# A nanobody against a bacterial DUF4160 domain-containing protein

An arginine stands out on a strand of the target, a bacterial DUF4160 domain-containing protein, and the starting nanobody surrounds it with acidic and aromatic side chains. The site also takes in the target's N-terminus and C-terminal helix. All structures and binding outcomes here come from computation, not measurement.

Target: MPTVLRIGPYRFFFYSNENAEPAHIHIQREKMLAKFWLKPVALASSTRFAPEELRKLEQLVVENRDTFLEAWNGYFSS

Starting nanobody: QVQLQESGGGLVQAGGSLRLSCAASGYTGIFDNEGWYRQAPGKEREFVAAIFGNGFAIYADSVKGRFTISRDNAKNTVYLQMNSLKPEDTAVYYCAADREVGGYYIEYWGQGTQVTVSS

The two are predicted to dock like this:
């Protein structure tokens, strides 16, 4: 589950076995987990994040969408 | 013990170049991800660039076209070539690396190296 990048307390990463799914990004802070689709950006699932924090995460994903798509395509094409 | 040590920082004029190095010790394999982060005074640490184990690299928008990350596996060292430097690039630059061991994520950080870009 390689890290893509970190923003503040958040780790953005992929699971290595998910290349058959639509492009997405996982987010972790402590024991909190979220998954966002990238085409378009939308929450897929979450565990333990509060709704206000999920809105902040969505904004971060939107701001970094192109970087995450580049990472997705570069990681899974190899 | 895995340790990361940054080097190559310093004072440089705007428009100049610097090359940062991050040497790893205590582990000779390939990390899943290695990257550079920077922190200016009074600001949060921000992403600069990262390179995956397969060699693919990603960059923050603010440094695309100016900075290049690369790896020398024989030297167990990751580099950040910084060109066309701006005063806004002034920060402490930190090297970070990740590896997965037995299903667990392990994260390592260097101590940082100062880069100062004067106008």
């Amino acid at each position: 589950m390689p890290t893509v990048l970190r923003i503040g307390p958040y780790r953005f990463f992929f699971y290595s076995n998910e290349n058959a799914e639509p492009a997405h990004i996982h987010i972790q802070r402590e024991k909190m987990l979220a998954k966002f689709w990238l085409k378009p950006v939308a929450l897929a699932s979450s565990t333990r994040f509060a709704p206000e924090e999920l809105r902040k995460l969505e904004q971060l994903v939107v701001e970094n969408r192109d970087t995450f798509l580049e990472a997705w395509n570069g990681y899974f094409s190899s | 013990q895995v340790q990361l040590q940054e080097s190559g920082g310093g004072l440089v004029q705007a428009g100049g170049s610097l090359r940062l190095s991050c040497a790893a010790s205590g582990y000779t394999g390939i990390f899943d991800n290695e990257g550079w982060y920077r922190q200016a005074p009074g600001k949060e640490r921000e992403f600069v660039a990262a390179i995956f184990g397969n060699g693919f690299a990603i960059y923050a928008d603010s440094v695309k076209g100016r900075f290049t990350i690369s790896r020398d596996n024989a030297k167990n060292t990751v580099y950040l070539q910084m060109n066309s430097l701006k005063p806004e690039d002034t920060a402490v630059y930190y090297c970070a690396a990740d590896r997965e061991v037995g299903g667990y994520y392990i994260e390592y950080w260097g101590q940082g190296t100062q880069v100062t870009v004067s106008s």

Numbering runs sequentially along each chain, without an antibody scheme; the target's arginine is Arg6.

## Step 1: N33T

Per the model, binding after N33T moves sharply upward from the start. In CDR1, Thr33 packs against target Thr3 and hydrogen-bonds to its backbone, just as asparagine does, while binder Glu100 adds packing on target Met1. Threonine may hold the same contacts more rigidly, though that is an inference. This design becomes the incumbent, the best so far.

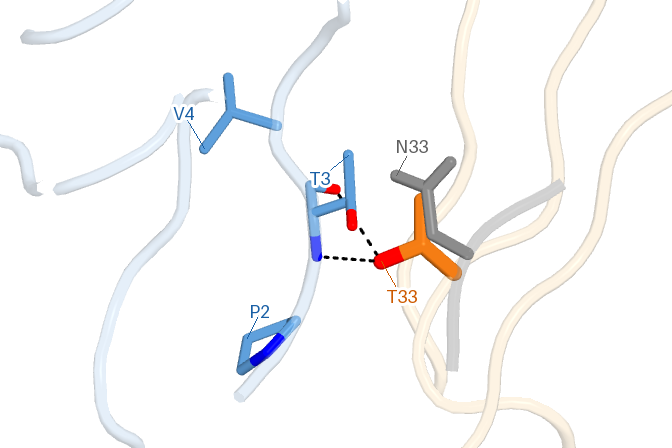
N33T, with the old side chain gray, the new one orange, and target Pro2, Thr3 and Val4 blue. Only one of the repeated predictions is pictured each time, with dashes for its possible hydrogen bonds; only those that persist from model to model count as bonds in the text.

## Step 2: F56G

F56G in CDR2 strongly disfavors predicted binding. Phe56 lies against Glu70 and Gly74 of the target helix, whereas glycine makes no lasting contact. A helical glycine leaves a shallow, open surface, and uncovering it is the likely cost.

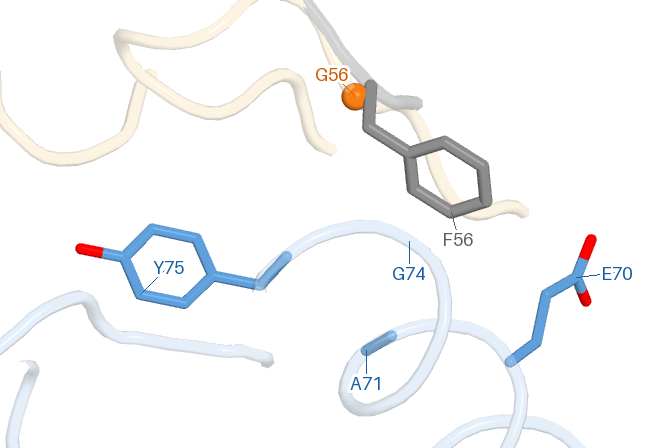
F56G beside target Glu70 and Gly74.

## Step 3: F52W

The F52W mutation severely compromises predicted affinity. In CDR2, Phe52 sits among target Pro2, Val4, Ala71 and Tyr75. Tryptophan keeps these, reaches target Phe14 and hydrogen-bonds to the Thr3 backbone. But binder Asp32 leaves target Pro2, and binder Asn54 loses its bonds to the helix backbone, suggesting that the larger ring displaces its neighbors.

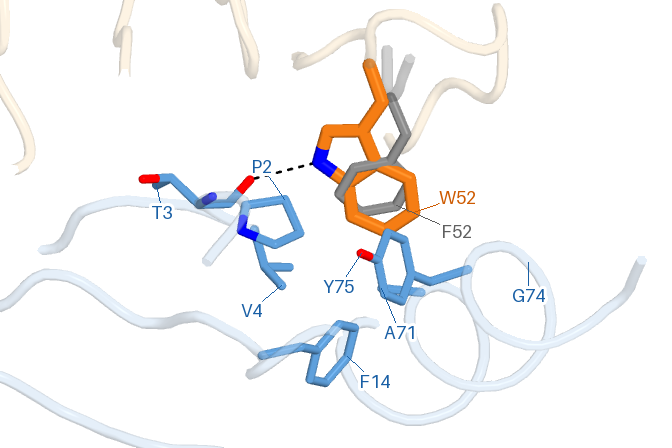
F52W among target Pro2, Thr3, Val4, Phe14, Ala71 and Tyr75.

## Step 4: Y104F

Modelled binding after Y104F moves neither up nor down relative to the incumbent. Either ring at this CDR3 position only grazes target Met1, so the hydroxyl seems dispensable. Tyr104 stays.

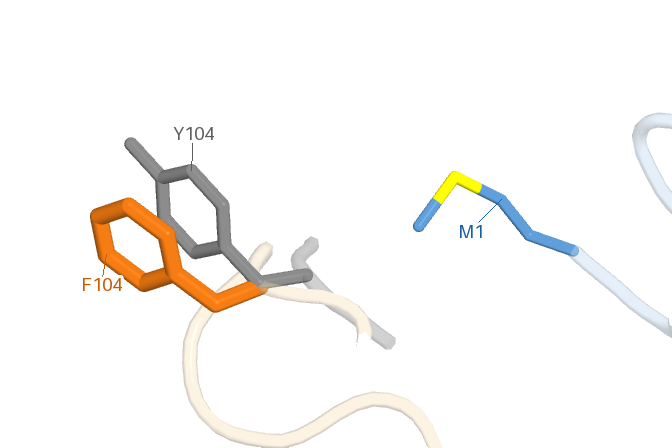
Y104F near target Met1.

## Step 5: F56H

F56H has a neutral influence on predicted binding. Histidine still covers target Gly74, and trades phenylalanine's packing on target Glu70 for a hydrogen bond to its backbone. Another flat ring apparently serves here, even a polar one, but the incumbent keeps Phe56.

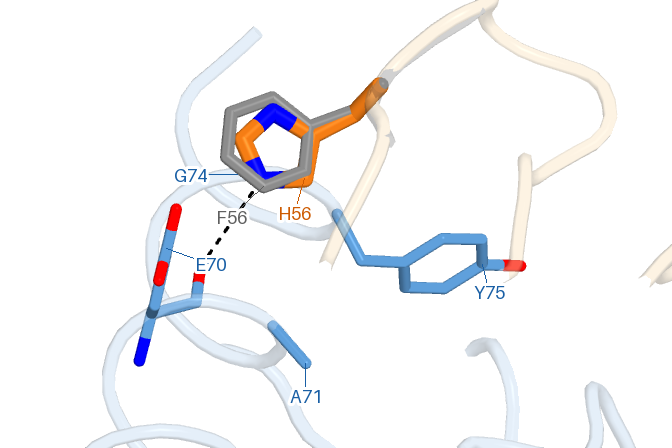
F56H beside target Glu70 and Gly74.

## Step 6: F56L

The F56L mutation greatly reduces computed affinity. Leucine packs on target Gly74 and Tyr75 but gives up Glu70, and binder Asn54 loses its bonds to the helix backbone. Set beside histidine, this suggests that shape matters more than hydrophobicity.

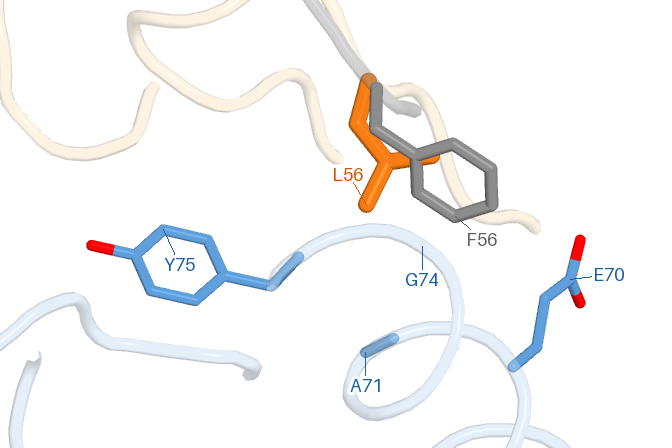
F56L with target Glu70, Gly74 and Tyr75.

## Step 7: T33D

In the model, binding after T33D holds level. Aspartate keeps threonine's packing and backbone hydrogen bond at target Thr3 and also touches Pro2, while binder Asp32 gains a bond to the backbone of target Met1. A short, charged side chain seems to fit, but the added contacts bring no advantage, and Thr33 remains.

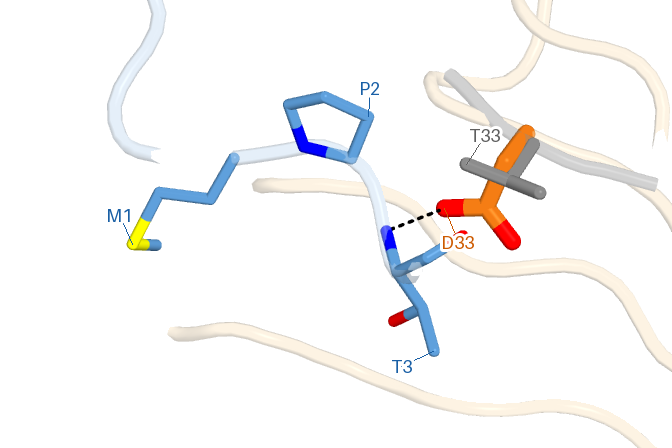
T33D with target Met1, Pro2 and Thr3.

## Step 8: N54Y

N54Y in CDR2 heavily disfavors modelled binding. Asn54 hydrogen-bonds to target Ser78 and the backbones of Gly74 and Tyr75, at the end of the helix. The tyrosine variant cannot be placed reliably, so its contacts are unknown. A bulky ring is probably a poor substitute for a small amide capping a helix.

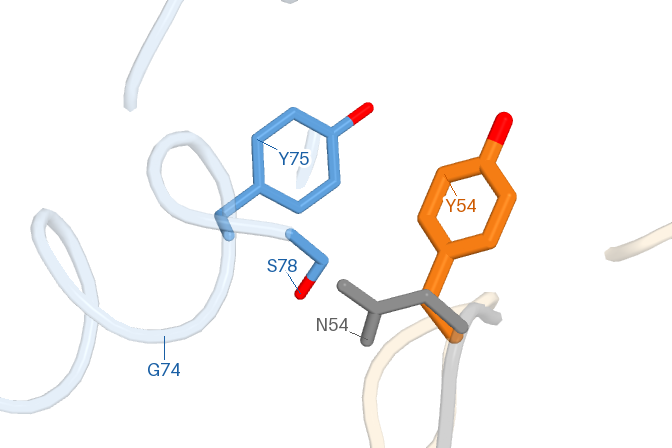
N54Y near target Gly74, Tyr75 and Ser78.

## Step 9: Y59N

The Y59N mutation spares predicted affinity. Tyr59 in CDR2 only brushes target Thr67, and asparagine finds no stable partner. Nearby contacts shuffle without net effect, as might be expected of a peripheral position, and the mutation is not kept.

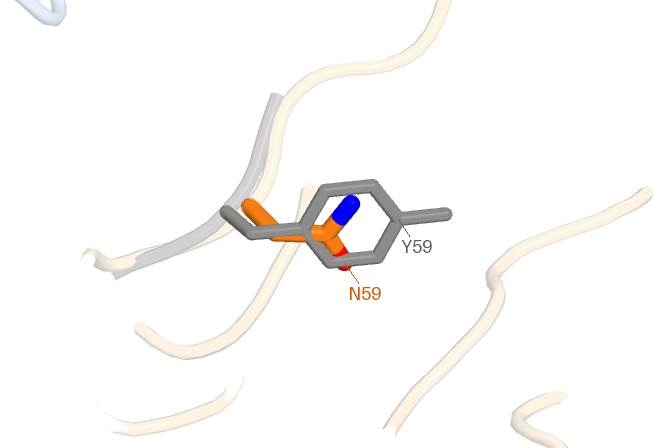
Y59N, with no target residue close enough to draw.

## Step 10: E100M

Computed binding after E100M stays about where it was. Methionine preserves this CDR3 residue's packing against target Met1 but drops the hydrogen bond to its backbone. Neither that bond nor the charge appears essential, although Glu100 is retained.

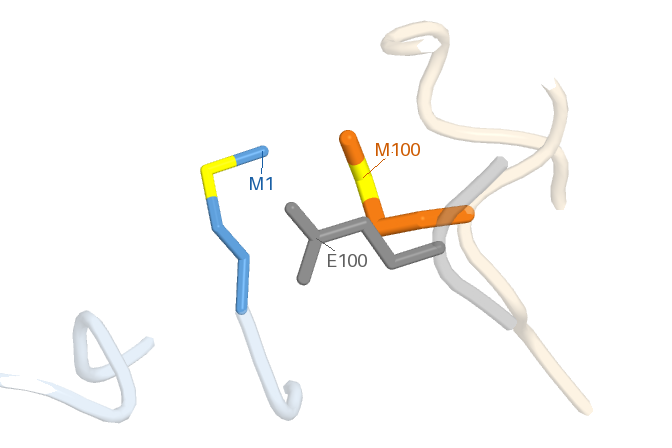
E100M beside target Met1.

## Step 11: G103I

G103I in CDR3 disfavors predicted binding. Both residues merely skim target Met1, so the contacts don't explain the loss. The loop may need a backbone conformation that comes easily only to glycine.

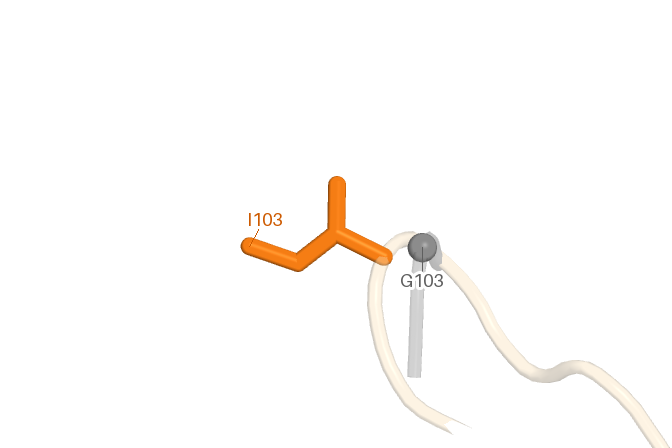
G103I, with no target residue within drawing range.

## Step 12: T33I

The T33I mutation badly compromises modelled affinity, and no dependable pose emerges. Isoleucine shares threonine's branching but is larger and lacks the hydroxyl. The spot where Thr33 meets the backbone of target Thr3 probably needs polarity, compactness or both.

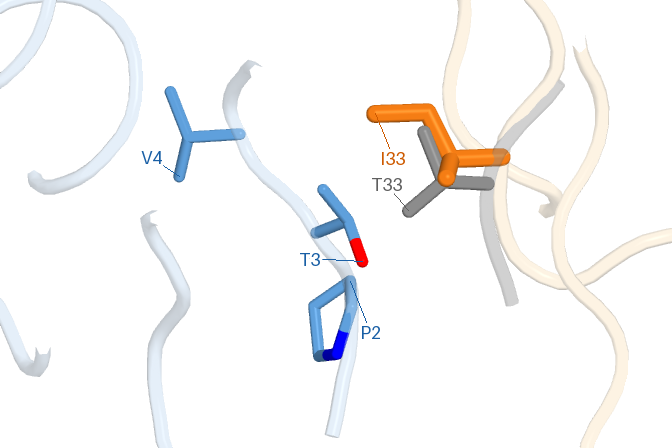
T33I with target Pro2, Thr3 and Val4.

## Step 13: F56N

Per the model, binding after F56N falls steeply. Asparagine touches target Gly74 and bonds to its backbone, but loses the ring's contact with Glu70; binder Asn54 also loses its bond to target Tyr75. Hydrogen bonding alone therefore seems unlikely to explain why histidine is tolerated.

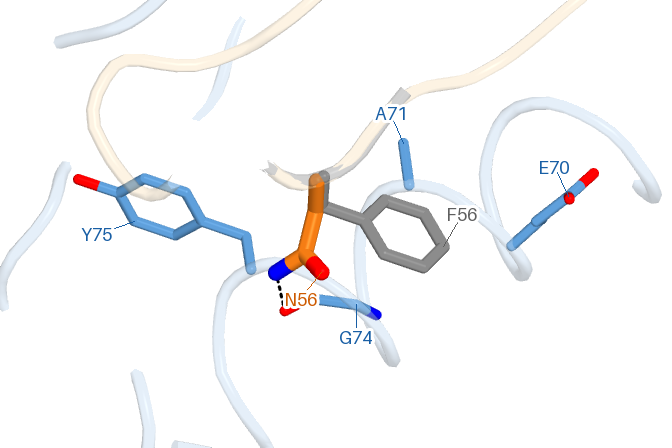
F56N beside target Glu70, Gly74 and Tyr75.

## Step 14: D98T

D98T in CDR3 works against predicted binding. Asp98 hydrogen-bonds to target Thr3, which threonine scarcely reaches, and the binder's framework Trp109 comes off target Arg6. A carboxylate plausibly suits this spot, close to both a hydroxyl and an arginine. The incumbent still carries only N33T.

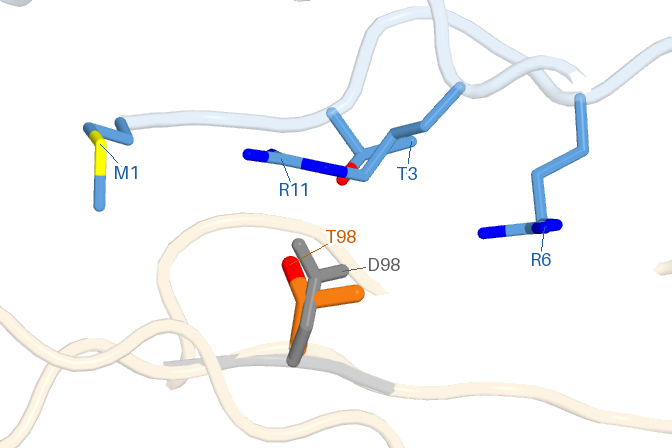
D98T among target Met1, Thr3, Arg6 and Arg11.

## Step 15: Y105N

The Y105N mutation boosts predicted affinity and joins N33T in the incumbent. Asparagine packs against target Arg11 from CDR3, as tyrosine does. Elsewhere, binder Asn54, Ile58 and Asp98 gain packing on target Tyr75, Glu70 and Thr3 respectively, while binder Asp32 and Trp109 lose packing and Asn54 loses its bond to target Gly74. The smaller side chain may let the nanobody settle differently, but no single contact accounts for the gain.

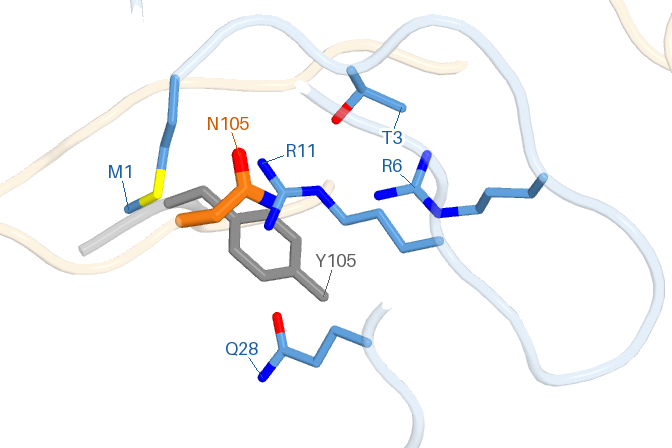
Y105N with target Thr3, Arg6, Arg11 and Gln28.

## Step 16: F56L

Modelled binding after F56L, now alongside Asn105, drops far below the incumbent's. The ring on target Glu70 and Gly74 is gone, and this time the complex has no trustworthy pose. Leucine fares poorly in both backgrounds.

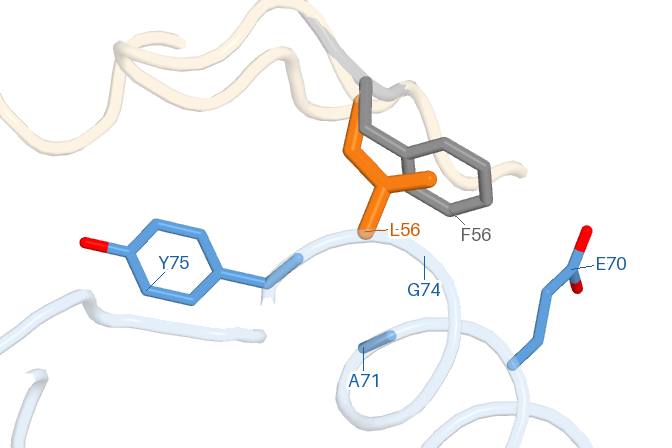
F56L laid onto the earlier design's pose, beside target Glu70 and Gly74.

## Step 17: F56P

F56P strongly disfavors computed binding and leaves the pose uncertain. Proline's puckered ring is unlikely to cover target Glu70 and Gly74 as phenylalanine does, and it may also distort the CDR2 backbone.

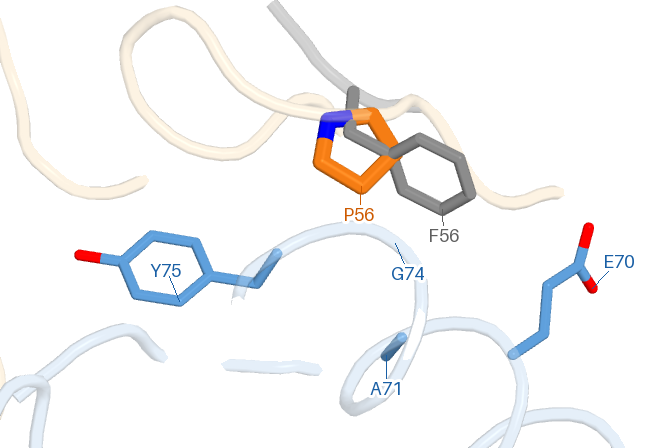
F56P overlaid on the earlier design's pose, with target Glu70 and Gly74.

## Step 18: F56I

The F56I mutation sharply cuts predicted affinity. There is no reliable pose to compare with phenylalanine's packing on target Glu70 and Gly74, but the result fits a preference for a flat aromatic face over a branched aliphatic group.

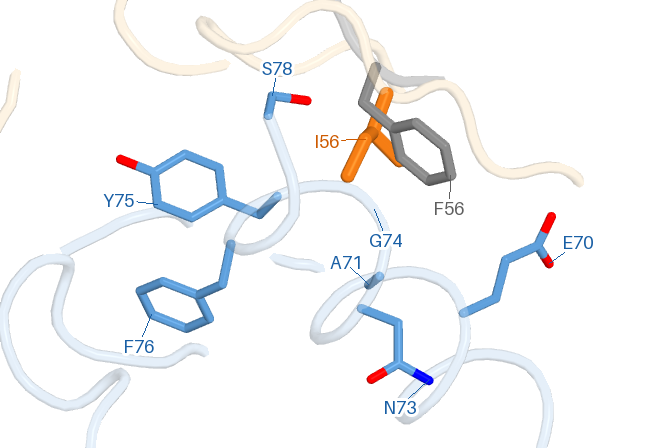
F56I placed on the earlier design's pose, near target Glu70, Asn73, Gly74 and Tyr75.

## Step 19: G53S

Predicted binding after G53S neither rises nor falls. Gly53 in CDR2 has no persistent target contact, and serine just grazes target Tyr75. Binder Asp32 and Asn54 recover contacts with target Pro2 and Gly74, while binder Ile58 leaves target Glu70. There seems to be room for a small side chain, but Gly53 stays.

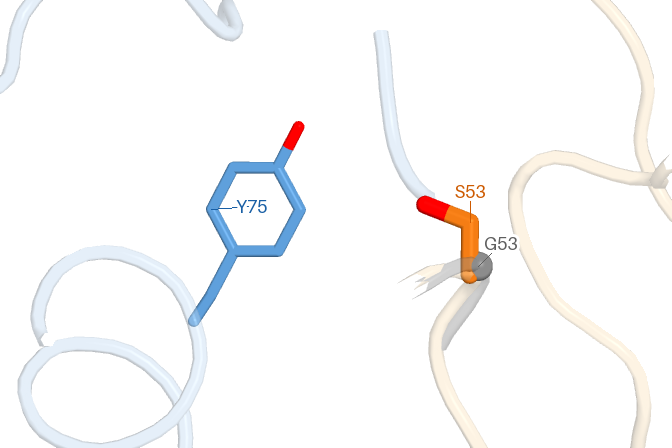
G53S near target Tyr75.

## The final design: N33T/Y105N

The best design overall is N33T/Y105N, with a confidently modelled interface and far better predicted binding than the start.

Final nanobody: QVQLQESGGGLVQAGGSLRLSCAASGYTGIFDTEGWYRQAPGKEREFVAAIFGNGFAIYADSVKGRFTISRDNAKNTVYLQMNSLKPEDTAVYYCAADREVGGYNIEYWGQGTQVTVSS

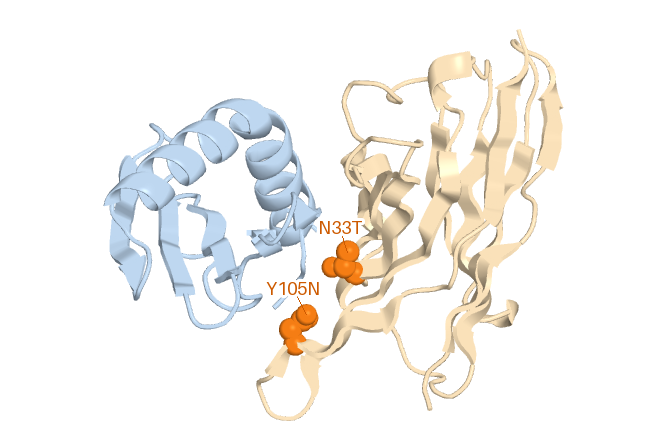
The whole final complex, with the target pale blue, the binder pale orange, and the N33T/Y105N side chains as orange spheres.

## What this target wants

Along the target helix, the predictions favor a closely fitted CDR2: phenylalanine at 52, a small amide at 54, and a flat ring, phenylalanine or histidine, at 56 over target Gly74. Against target Thr3, they favor threonine or aspartate at binder position 33 and aspartate at 98. The contacts leave open why asparagine does less well at 33. Beside target Arg11, asparagine is preferred to tyrosine at binder position 105.

In the final model, target Arg6 forms salt bridges with binder Asp98 and Glu107 and a backbone hydrogen bond with binder Tyr37. Binder Phe47 covers target Leu5, binder Ile58 lies between strand and helix, and binder Lys64 pairs with target Glu70. Of these, only Asp98 is tested by mutation.

Binder positions 53, 59, 100 and 104 each tolerate the one substitution tried. The predictions argue against extra bulk at 52 or 54, isoleucine at 33 or 103, threonine at 98, and non-aromatic residues at 56, even when a replacement brings a new hydrogen bond.